The target is a membrane protein from Rhodospirillales, and the sequence used here may be a single domain of it. Its binding site combines strands, neighboring loops and a helix near the C-terminus.

Target sequence: MQWTWDDTKDRRNRAKHGLPLSMGEVGLNDPLAISVPDPHPDGDRWISICAVGGRTVVVVHTWPDDGDREEAVGRIISVRPATSHERKRYEDGG

Starting antibody Fv: VH: EVQLQESGPGLVKPSQSLSLTCTVTGYSITSGYAWNWLRQLPGNKLEWMGYIAYNGFTRYNPSLKRRISITRDTSKNQFFLQLNSVTTEDTATYYCARDIAAGRLGAVYWGQGTSVTVSS VL: DIQMTQTTSSLSASLGDRVTISCRASQDISNFVNWYQQKPDGTVKLLIYYSYILYSGVPSRFSGSGSGTDYSLTISNLDQDDIATYFCQQNYNRLLTFGGGTKLEIK

Folding the sequences together gives this model.
């Protein structure tokens, strides 16, 4: 799976959340990530709770139907810090 | 198309180790996801045994953690199950599967299963 | 541990029927439920993930529903190909647990 993002959205995300969208790529490679469907009029979106270094982040992204292929491309839409509830959900994964 | 295939001996004696291979085609086991072993015990009892992730991280079912080891050979695109000190209670059909990890798409690609009998 | 209970172990129905298979979790699992079909030859296929989302290529006569601790799989217009055992599985936590299965037979 390869990830891409819009440069304008990356600038907006940095201004709003203080985080680059590229952090989402690192987070989405977390094998312990928790992903929830987030249906959207423009297509299927996902919300993933991920670990990046010592922090927990929430990534909004697409997951294309061909995401099972190595050359498939997903799009990162936003990255933000997890809330304490979301971090607890990630840490308590059983 | 992603395909998984189990292989290994169908008969193992008690106290020995069970060793199985999962051969993966159509997707590199280092490119993503978690690569799982499961078994189906008598009475339709499906049990998740553990996985090796694309980055080599392993996680095991606590009920098996003293006896199980999951490893891989990335050059052959294979991952392996070793279950030590087997008893007749380990008689099952063993499956390999991709992506049974929490919060991800369910296990979409399953092998056909391989029957293993533990008997004297 | 999260336990998944399918109290009906076997179910008989006629072609064209609508059947519902139930699954109960020992705690709230927030729709983190998958449904699998295991054919008599042992072949396993994913039908539904996240409680209600149909996997690509699965006929629309399959549907899933539920919330909290109670979930179900519905098969409408029952077909001969639906002879199988159906399993629910939680993926809320990283200890992944299956229900005991419900065997569907056509009478």
């Amino acid at each position: 799976m390869q990830w891409t993002w819009d440069d304008t959205k990356d600038r907006r995300n940095r201004a709003k959340h203080g985080l680059p969208l590229s952090m989402g790529e690192v987070g989405l490679n977390d094998p312990l990530a928790i992903s929830v469907p987030d249906p959207h009029p423009d297509g299927d979106r996902w919300i993933s709770i991920c670990a990046v270094g010592g922090r927990t982040v929430v990534v909004v992204h697409t997951w294309p139907d061909d995401g099972d292929r190595e050359e498939a491309v997903g799009r990162i839409i936003s990255v933000r810090p997890a809330t304490s509830h979301e971090r607890k959900r990630y840490e308590d994964g059983g | 198309e992603v395909q998984l295939q189990e292989s290994g001996p169908g008969l193992v004696k008690p106290s020995q180790s069970l060793s199985l291979t999962c051969t993966v085609t159509g997707y590199s086991i280092t490119s993503g996801y978690a690569w799982n072993w499961l078994r189906q015990l008598p009475g339709n009892k499906l049990e998740w045994m553990g996985y090796i992730a694309y980055n080599g991280f392993t996680r095991y079912n606590p009920s098996l953690k003293r006896r199980i080891s999951i490893t891989r050979d990335t050059s052959k695109n294979q991952f392996f199950l070793q279950l030590n000190s087997v008893t007749t209670e380990d008689t099952a059909t063993y499956y390999c599967a991709r992506d049974i990890a929490a919060g991800r798409l369910g296990a979409v690609y399953w092998g056909q299963g391989t029957s293993v009998t533990v008997s004297s | 541990d999260i336990q998944m209970t399918q109290t009906t172990s076997s179910l008989s129905a006629s072609l064209g029927d609508r059947v519902t298979i139930s699954c109960r979790a020992s705690q709230d699992i927030s729709n983190f439920v998958n449904w699998y079909q295991q054919k008599p030859d042992g072949t396993v296929k994913l039908l539904i993930y996240y409680s209600y989302i149909l996997y690509s290529g699965v006929p629309s006569r399959f549907s899933g529903s539920g919330s909290g601790t109670d979930y179900s799989l519905t098969i409408s217009n029952l077909d001969q190909d639906d002879i199988a055992t159906y399993f629910c599985q939680q993926n809320y936590n990283r200890l992944l647990t299956f229900g005991g299965g419900t065997k569907l037979e056509i009478k």

The starting design covers the target's Asn29 to Pro37 stretch, Trp46 and Trp63, the charged loop from Gly67 to Glu70, and the helix around Arg89. Binder residues are always marked VH or VL, and unmarked residues belong to the target. Numbering runs sequentially along each chain, without an antibody scheme. All structures and outcomes here are computed predictions, and real binding may differ.

## Step 1: VH 33 and 98, VL 55 and 92

The short version for VH Y33L + VH R98H + VL Y55T + VL Y92F: much worse predicted binding. In the starting design, VH Tyr33 hydrogen-bonds to the Gly67 backbone, VH Arg98 forms a salt bridge with Asp68, VL Tyr55 grazes Asp68, and VL Tyr92 holds Arg89. The variant cannot be placed reliably, so which contacts survive is unknown. The starting design remains the current lead.

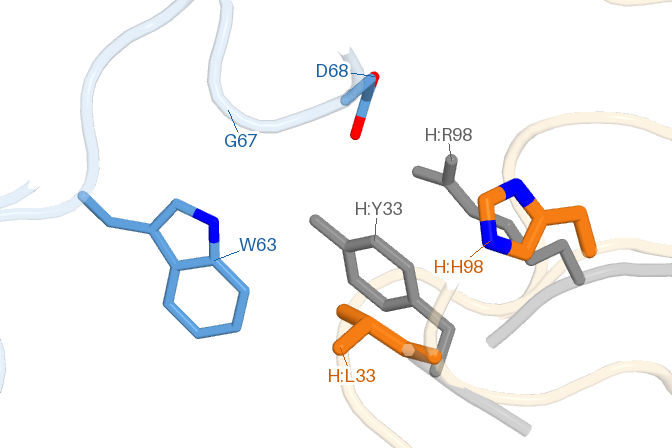
VH Y33L + VH R98H laid onto the earlier pose near Trp63, Gly67 and Asp68, with old side chains gray, new ones orange and target residues blue. The close-ups each come from a single predicted structure, whose polar contacts are dashed; only those that persist from model to model count as bonds in the text.

## Step 2: VH 35 and 57, VL 32 and 93

Once VH W35Y + VH F57Y + VL F32Y + VL N93G is introduced, the predicted interaction weakens sharply. Beforehand, VH Phe57 rests on Leu32, VL Phe32 on Ile34 and Val36, and VL Asn93 on Gly93, while VH Trp35 has no stable contact. Added hydroxyls may suit those nonpolar surfaces poorly, but the variant has no dependable pose to check.

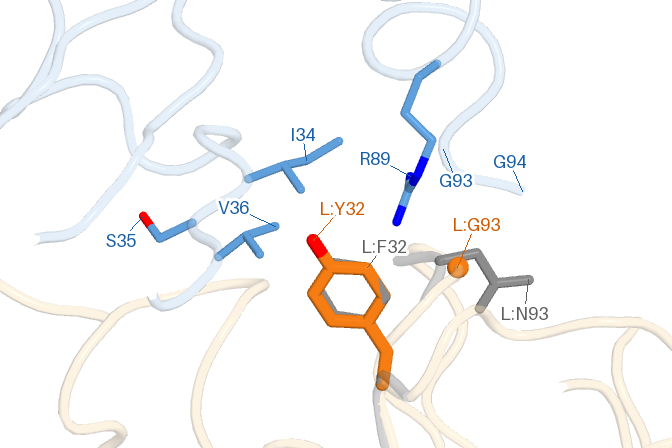
VL F32Y + VL N93G laid onto the earlier pose, with Ile34, Val36, Arg89 and Gly93.

## Step 3: VH 54 and 98, VL 50 and 92

Computed against the current lead, VH Y54W + VH R98N + VL Y50N + VL Y92W is strongly negative for binding. The original residues meet Asn29, Asp68, the Val36 and Pro37 pair, and Arg89, respectively. VH Asn98 lacks the charge for a salt bridge, but the pose is again too uncertain to identify a cause.

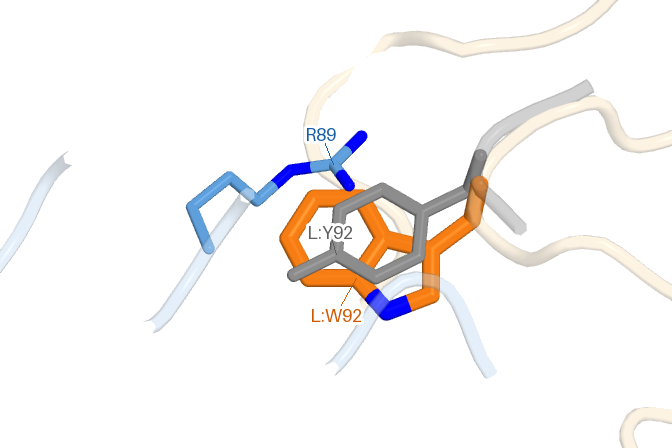
VL Y92W laid onto the earlier pose beside Arg89.

## Step 4: VH 102

The short version for VH A102P: much better predicted binding. In CDR-H3, VH Ala102 only brushes Ala33 and Ile34, whereas proline sits against Ser35, Trp46, His61 and Trp63. Its compact ring probably fits these aromatic surfaces while restraining the loop. VH Phe57 also picks up Pro31, and VL Arg94 picks up Ile34. The change is carried forward.

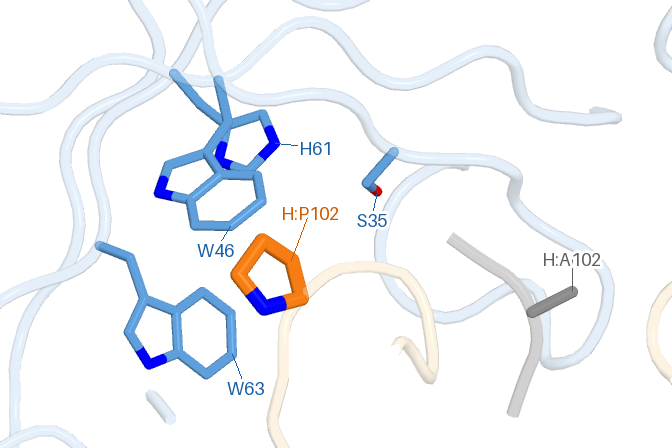
VH A102P with Ser35, Trp46, His61 and Trp63, the old binder laid onto the new pose.

## Step 5: VH 33 and 54

Once VH Y33N + VH Y54H is introduced, the modelled interaction strengthens. VH Asn33 gives up tyrosine's contacts with Trp63 and Gly67. VH His54 stays against Asn29, keeping the hydrogen bond to its backbone but not its side chain.

Elsewhere, VH Ser31 bonds to Glu70 and VH Arg59 reaches Leu32. VH Tyr27 leaves Asp68, and VH Arg98 trades its salt bridge for a bond to that residue's backbone. These mixed shifts do not clearly explain the gain. Both changes join the current lead.

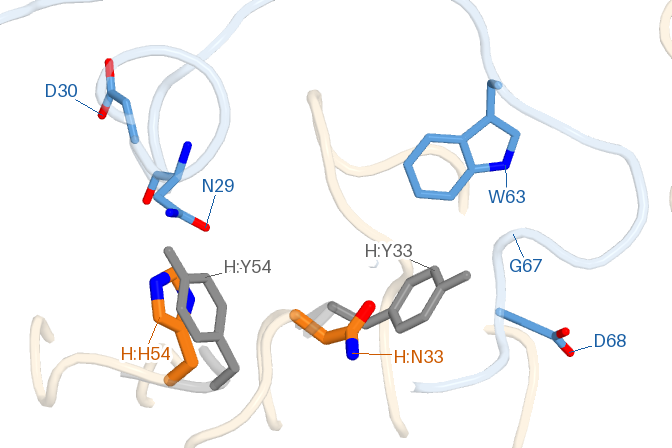
VH Y54H + VH Y33N with Asn29, Trp63 and Gly67.

## Step 6: VH 54 and 57

Computed against the current lead, VH H54Y + VH F57Y is negative for binding. VH Tyr54 makes the same Asn29 contacts as histidine, while VH Tyr57 keeps Pro31 but loses Leu32. That lost hydrophobic contact may matter, though neither change is tested alone. Both are dropped.

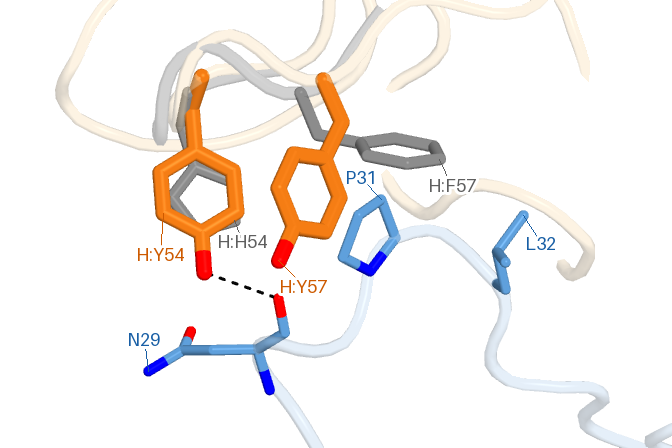
VH H54Y + VH F57Y with Asn29, Pro31 and Leu32.

## Step 7: CDR-H3 and VL 32

The short version for VH I100L + VH R104L + VH A107M + VL F32E: much worse expected binding. VH Leu100 keeps Asp68 but loses Trp63, VH Leu104 drops a faint contact with Pro31, and VH 107 stays uninvolved. VL Glu32 exchanges packing against Ile34 and Val36 for a salt bridge with Arg89, which may be poor compensation for uncovering nonpolar surface. The current lead stands.

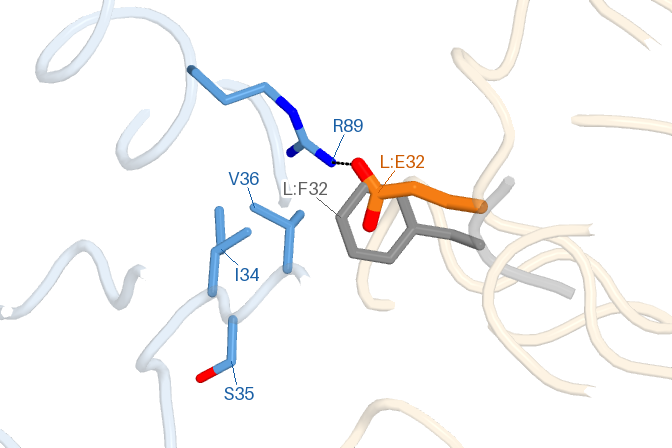
VL F32E with Ile34, Val36 and Arg89.

## Step 8: CDR-H1 and CDR-H3

With VH Y27H + VH S28I + VH G103E + VH Y109V, the predicted interaction weakens. VH 27 loses Arg69 and Glu70, VH 28 its light touch on Glu70, and VH 109 its hydrogen bond and packing with Asp68. VH Glu103 only skims Ser35. The tyrosines plausibly supply the reach needed for the charged loop, although VH Arg59 and VH Pro102 lose contacts too. Nothing is kept.

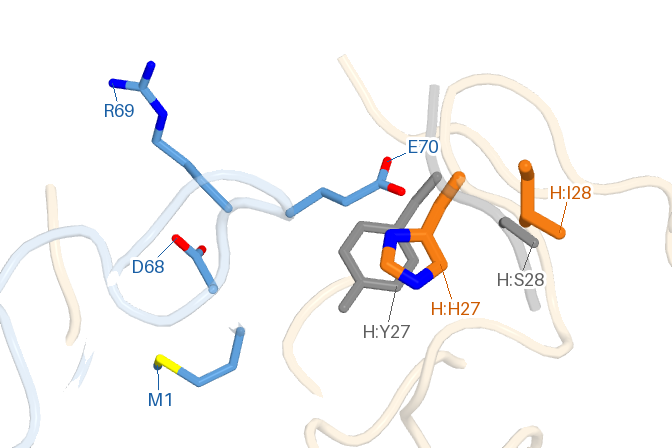
VH Y27H + VH S28I with Asp68, Arg69 and Glu70.

## Step 9: VH 26 and 102, VL 53 and 92

The computed outcome of VH G26A + VH P102L + VL I53V + VL Y92F is strongly negative against the current lead. VH Leu102 meets Pro31 instead of His61 and Trp63, consistent with proline's shape mattering more than hydrophobic bulk. The shorter VL Val53 loses Trp46 and hardly reaches Pro37, and VL Phe92 shifts from Arg89 to Gly94. VH 26 has no stable contact either way. Any of these losses could contribute, and the set is dropped.

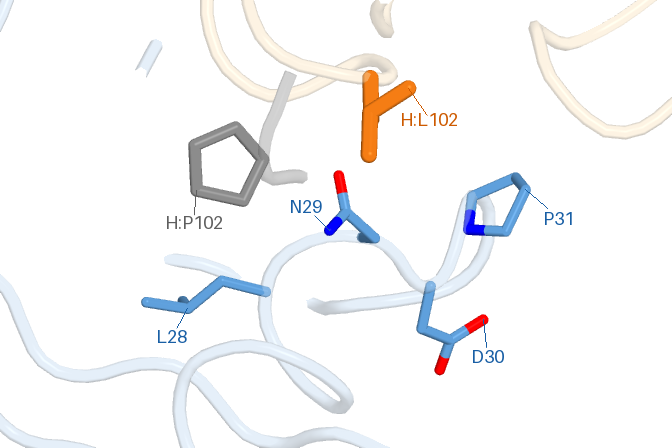
VH P102L near Leu28 through Pro31, the old binder laid onto the new pose.

## Step 10: Arginine at VH 101

The short version for VH A101R: essentially no predicted change. Arginine lies against Trp63, which alanine only grazes. At Asp68, VH Arg98 regains its salt bridge while VH Tyr109 loses its hydrogen bond, so the effects may cancel. The current lead keeps alanine.

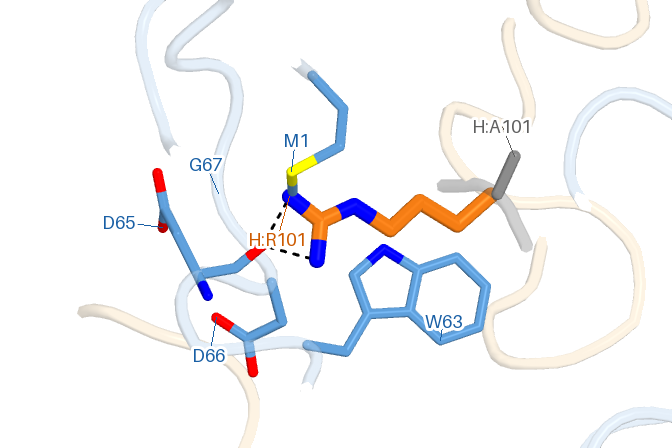
VH A101R with Trp63, Asp65 and Asp66.

## Step 11: Tyrosine at VH 101

Once VH A101Y is introduced, the modelled interaction stays about as strong. In place of alanine's marginal contact, tyrosine touches Met1, Leu28 and Trp63 and hydrogen-bonds to the Leu28 and Asn29 backbones. VH Arg104 also settles against Pro31. These added contacts leave the flat result unexplained, and the change is not kept.

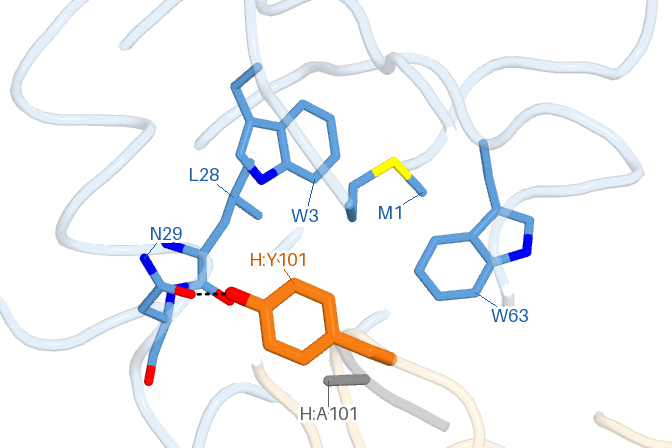
VH A101Y with Met1, Leu28, Asn29 and Trp63.

## Step 12: VH 54 and 101

Computed against the current lead, VH H54N + VH A101G is roughly flat for binding. VH Asn54 loses the hydrogen bond and most contact with Asn29, while VH Gly101 grazes Trp63 as alanine does. VH Arg59 leaves Leu32, but VH Asn55 gains Pro31, perhaps compensating. Neither change is adopted.

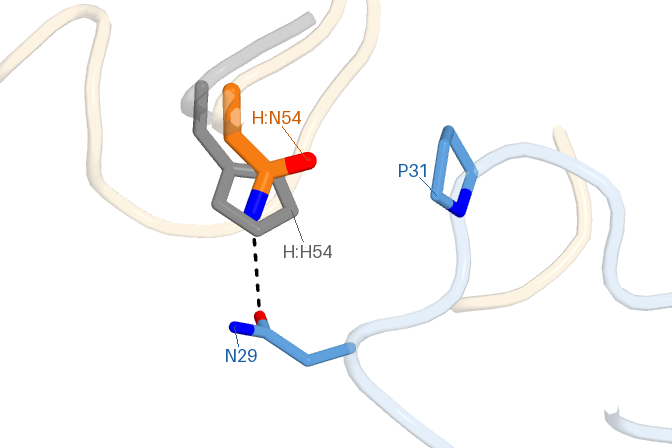
VH H54N with Asn29 and Pro31.

## Step 13: VH 104 and VL 94

The short version for VH R104Y + VL R94N: much worse predicted binding. VL Arg94 hydrogen-bonds to the backbones of Leu32, Tyr90 and Gly93 and lies along Leu32, Ile34 and Gly93. Asparagine retains only the Gly93 bond. VH 104 swaps a faint Pro31 contact for packing against Trp46, and VH Arg59 loses Leu32. The likeliest cost is that asparagine is too short to link strand and helix, though the pair does not isolate this. Both are dropped.

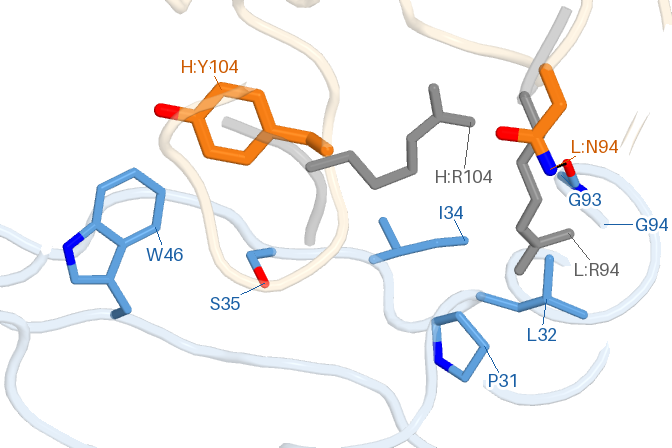
VL R94N + VH R104Y with Leu32, Ile34, Trp46 and Gly93.

## Step 14: VH 33, 34, 101 and 104

With VH N33Y + VH A34N + VH A101R + VH R104G, the predicted interaction strengthens. VH Tyr33 recovers Trp63 and the Gly67 backbone bond, and VH Asn34 bonds to the Pro31 backbone from a previously idle position. VH Arg101 lies against Trp63, while VH Gly104 gives up only a marginal Pro31 contact.

VH Tyr27 returns to Asp68, VH Arg98 switches back to its salt bridge, and the VH Pro102 backbone bonds to Ser35. Since VH A101R alone is neutral, the gain appears to need some of the accompanying changes. The whole set is carried forward.

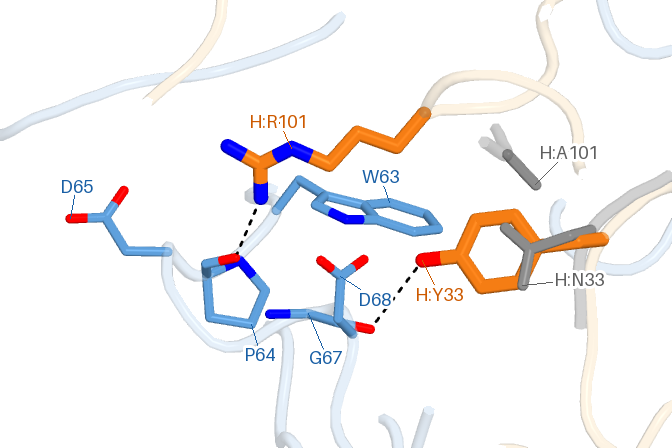
VH A101R + VH N33Y with Trp63, Gly67 and Asp68, the old binder laid onto the new pose.

## Step 15: VH 59 and VL 32

Computed against the current lead, VH R59N + VL F32N is negative for binding. VH Asn59 loses arginine's bond to the Gly94 backbone and most of its Leu32 contact. VL Asn32 merely skims Val36 and Arg89, where phenylalanine covers Ile34 and Val36. Short polar side chains probably cover these aliphatic residues poorly. Neither is kept.

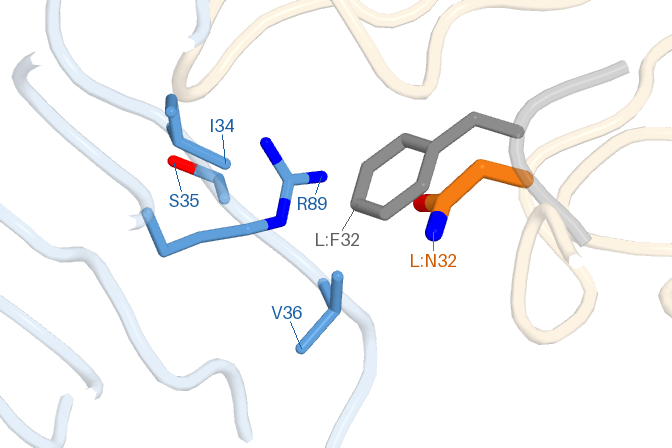
VL F32N with Ile34, Val36 and Arg89.

## Step 16: VH 59 and VL 92

The short version for VH R59G + VL Y92G: worse expected binding. VH Gly59 loses Leu32 and Gly94. VL Gly92 loses both the packing and the backbone hydrogen bond with Arg89, suggesting that tyrosine helps position the loop. VL Arg94 and VH Pro102 also shed contacts. The current lead stands.

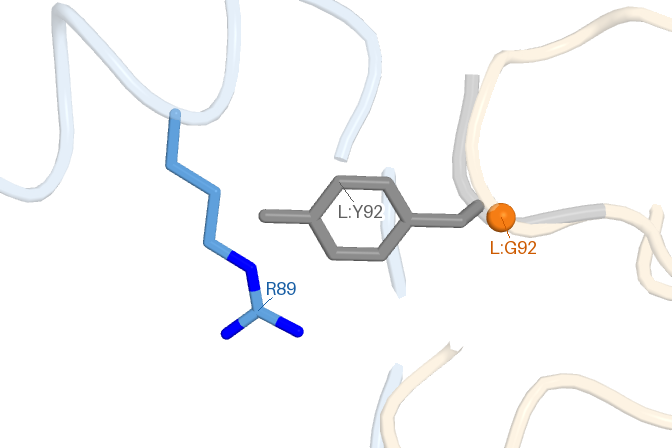
VL Y92G beside Arg89.

## Step 17: VH 51

Once VH Y51H is introduced, predicted binding is largely unaltered. Tyrosine only brushes Pro31 and Leu32, and histidine makes no lasting contact. VH Phe57 loses those same residues and VH Arg59 its Gly94 bond, so the contacts do not explain the lack of a penalty. The change is not kept.

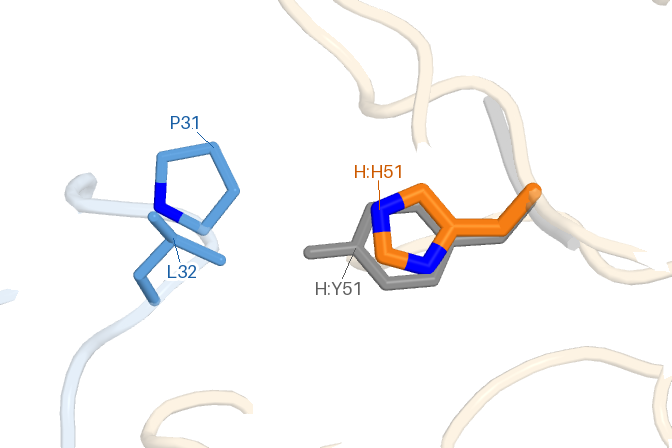
VH Y51H with Pro31 and Leu32.

## What the predictions favor

The best design is the one from step 14, predicted to bind far better than the start. It carries VH A34N + VH Y54H + VH A101R + VH A102P + VH R104G, with VL unchanged.

Final design: VH: EVQLQESGPGLVKPSQSLSLTCTVTGYSITSGYNWNWLRQLPGNKLEWMGYIAHNGFTRYNPSLKRRISITRDTSKNQFFLQLNSVTTEDTATYYCARDIRPGGLGAVYWGQGTSVTVSS VL: DIQMTQTTSSLSASLGDRVTISCRASQDISNFVNWYQQKPDGTVKLLIYYSYILYSGVPSRFSGSGSGTDYSLTISNLDQDDIATYFCQQNYNRLLTFGGGTKLEIK

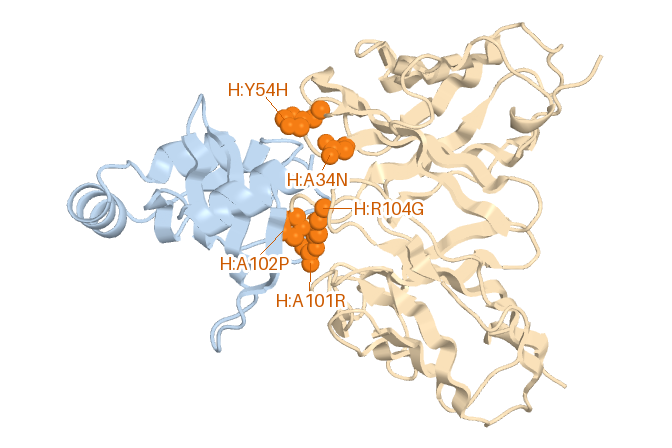
The whole final complex, with the target pale blue, the binder pale orange and side chains that differ from the start as orange spheres.

The clearest preference is for proline at VH 102, facing Trp46, His61 and Trp63. It is the only change that improves predicted binding when tested alone. Neighboring VH 101 tolerates small and large side chains, and extra contacts there bring no gain by themselves. VH Asn34, bonding to the Pro31 backbone, VH His54 beside Asn29, and VH Gly104 are favored as parts of combinations.

The other preferences are also inferred from grouped changes. At the Asp68 to Glu70 loop, the predictions favor a positive charge at VH 98 and tyrosines at VH 27 and VH 109. Along Pro31 to Val36, they favor nonpolar rings at VL 32 and, less certainly, VH 57. Long arginines at VL 94 and VH 59 link Leu32 to the target's C-terminal backbone, while VL Tyr92 holds Arg89.

On this evidence, avoid shortening those arginines, adding polarity at VL 32, or replacing VH Pro102 or VL Tyr92. A new salt bridge or hydrogen bond does not reliably improve predicted binding, particularly when it comes at the expense of existing packing.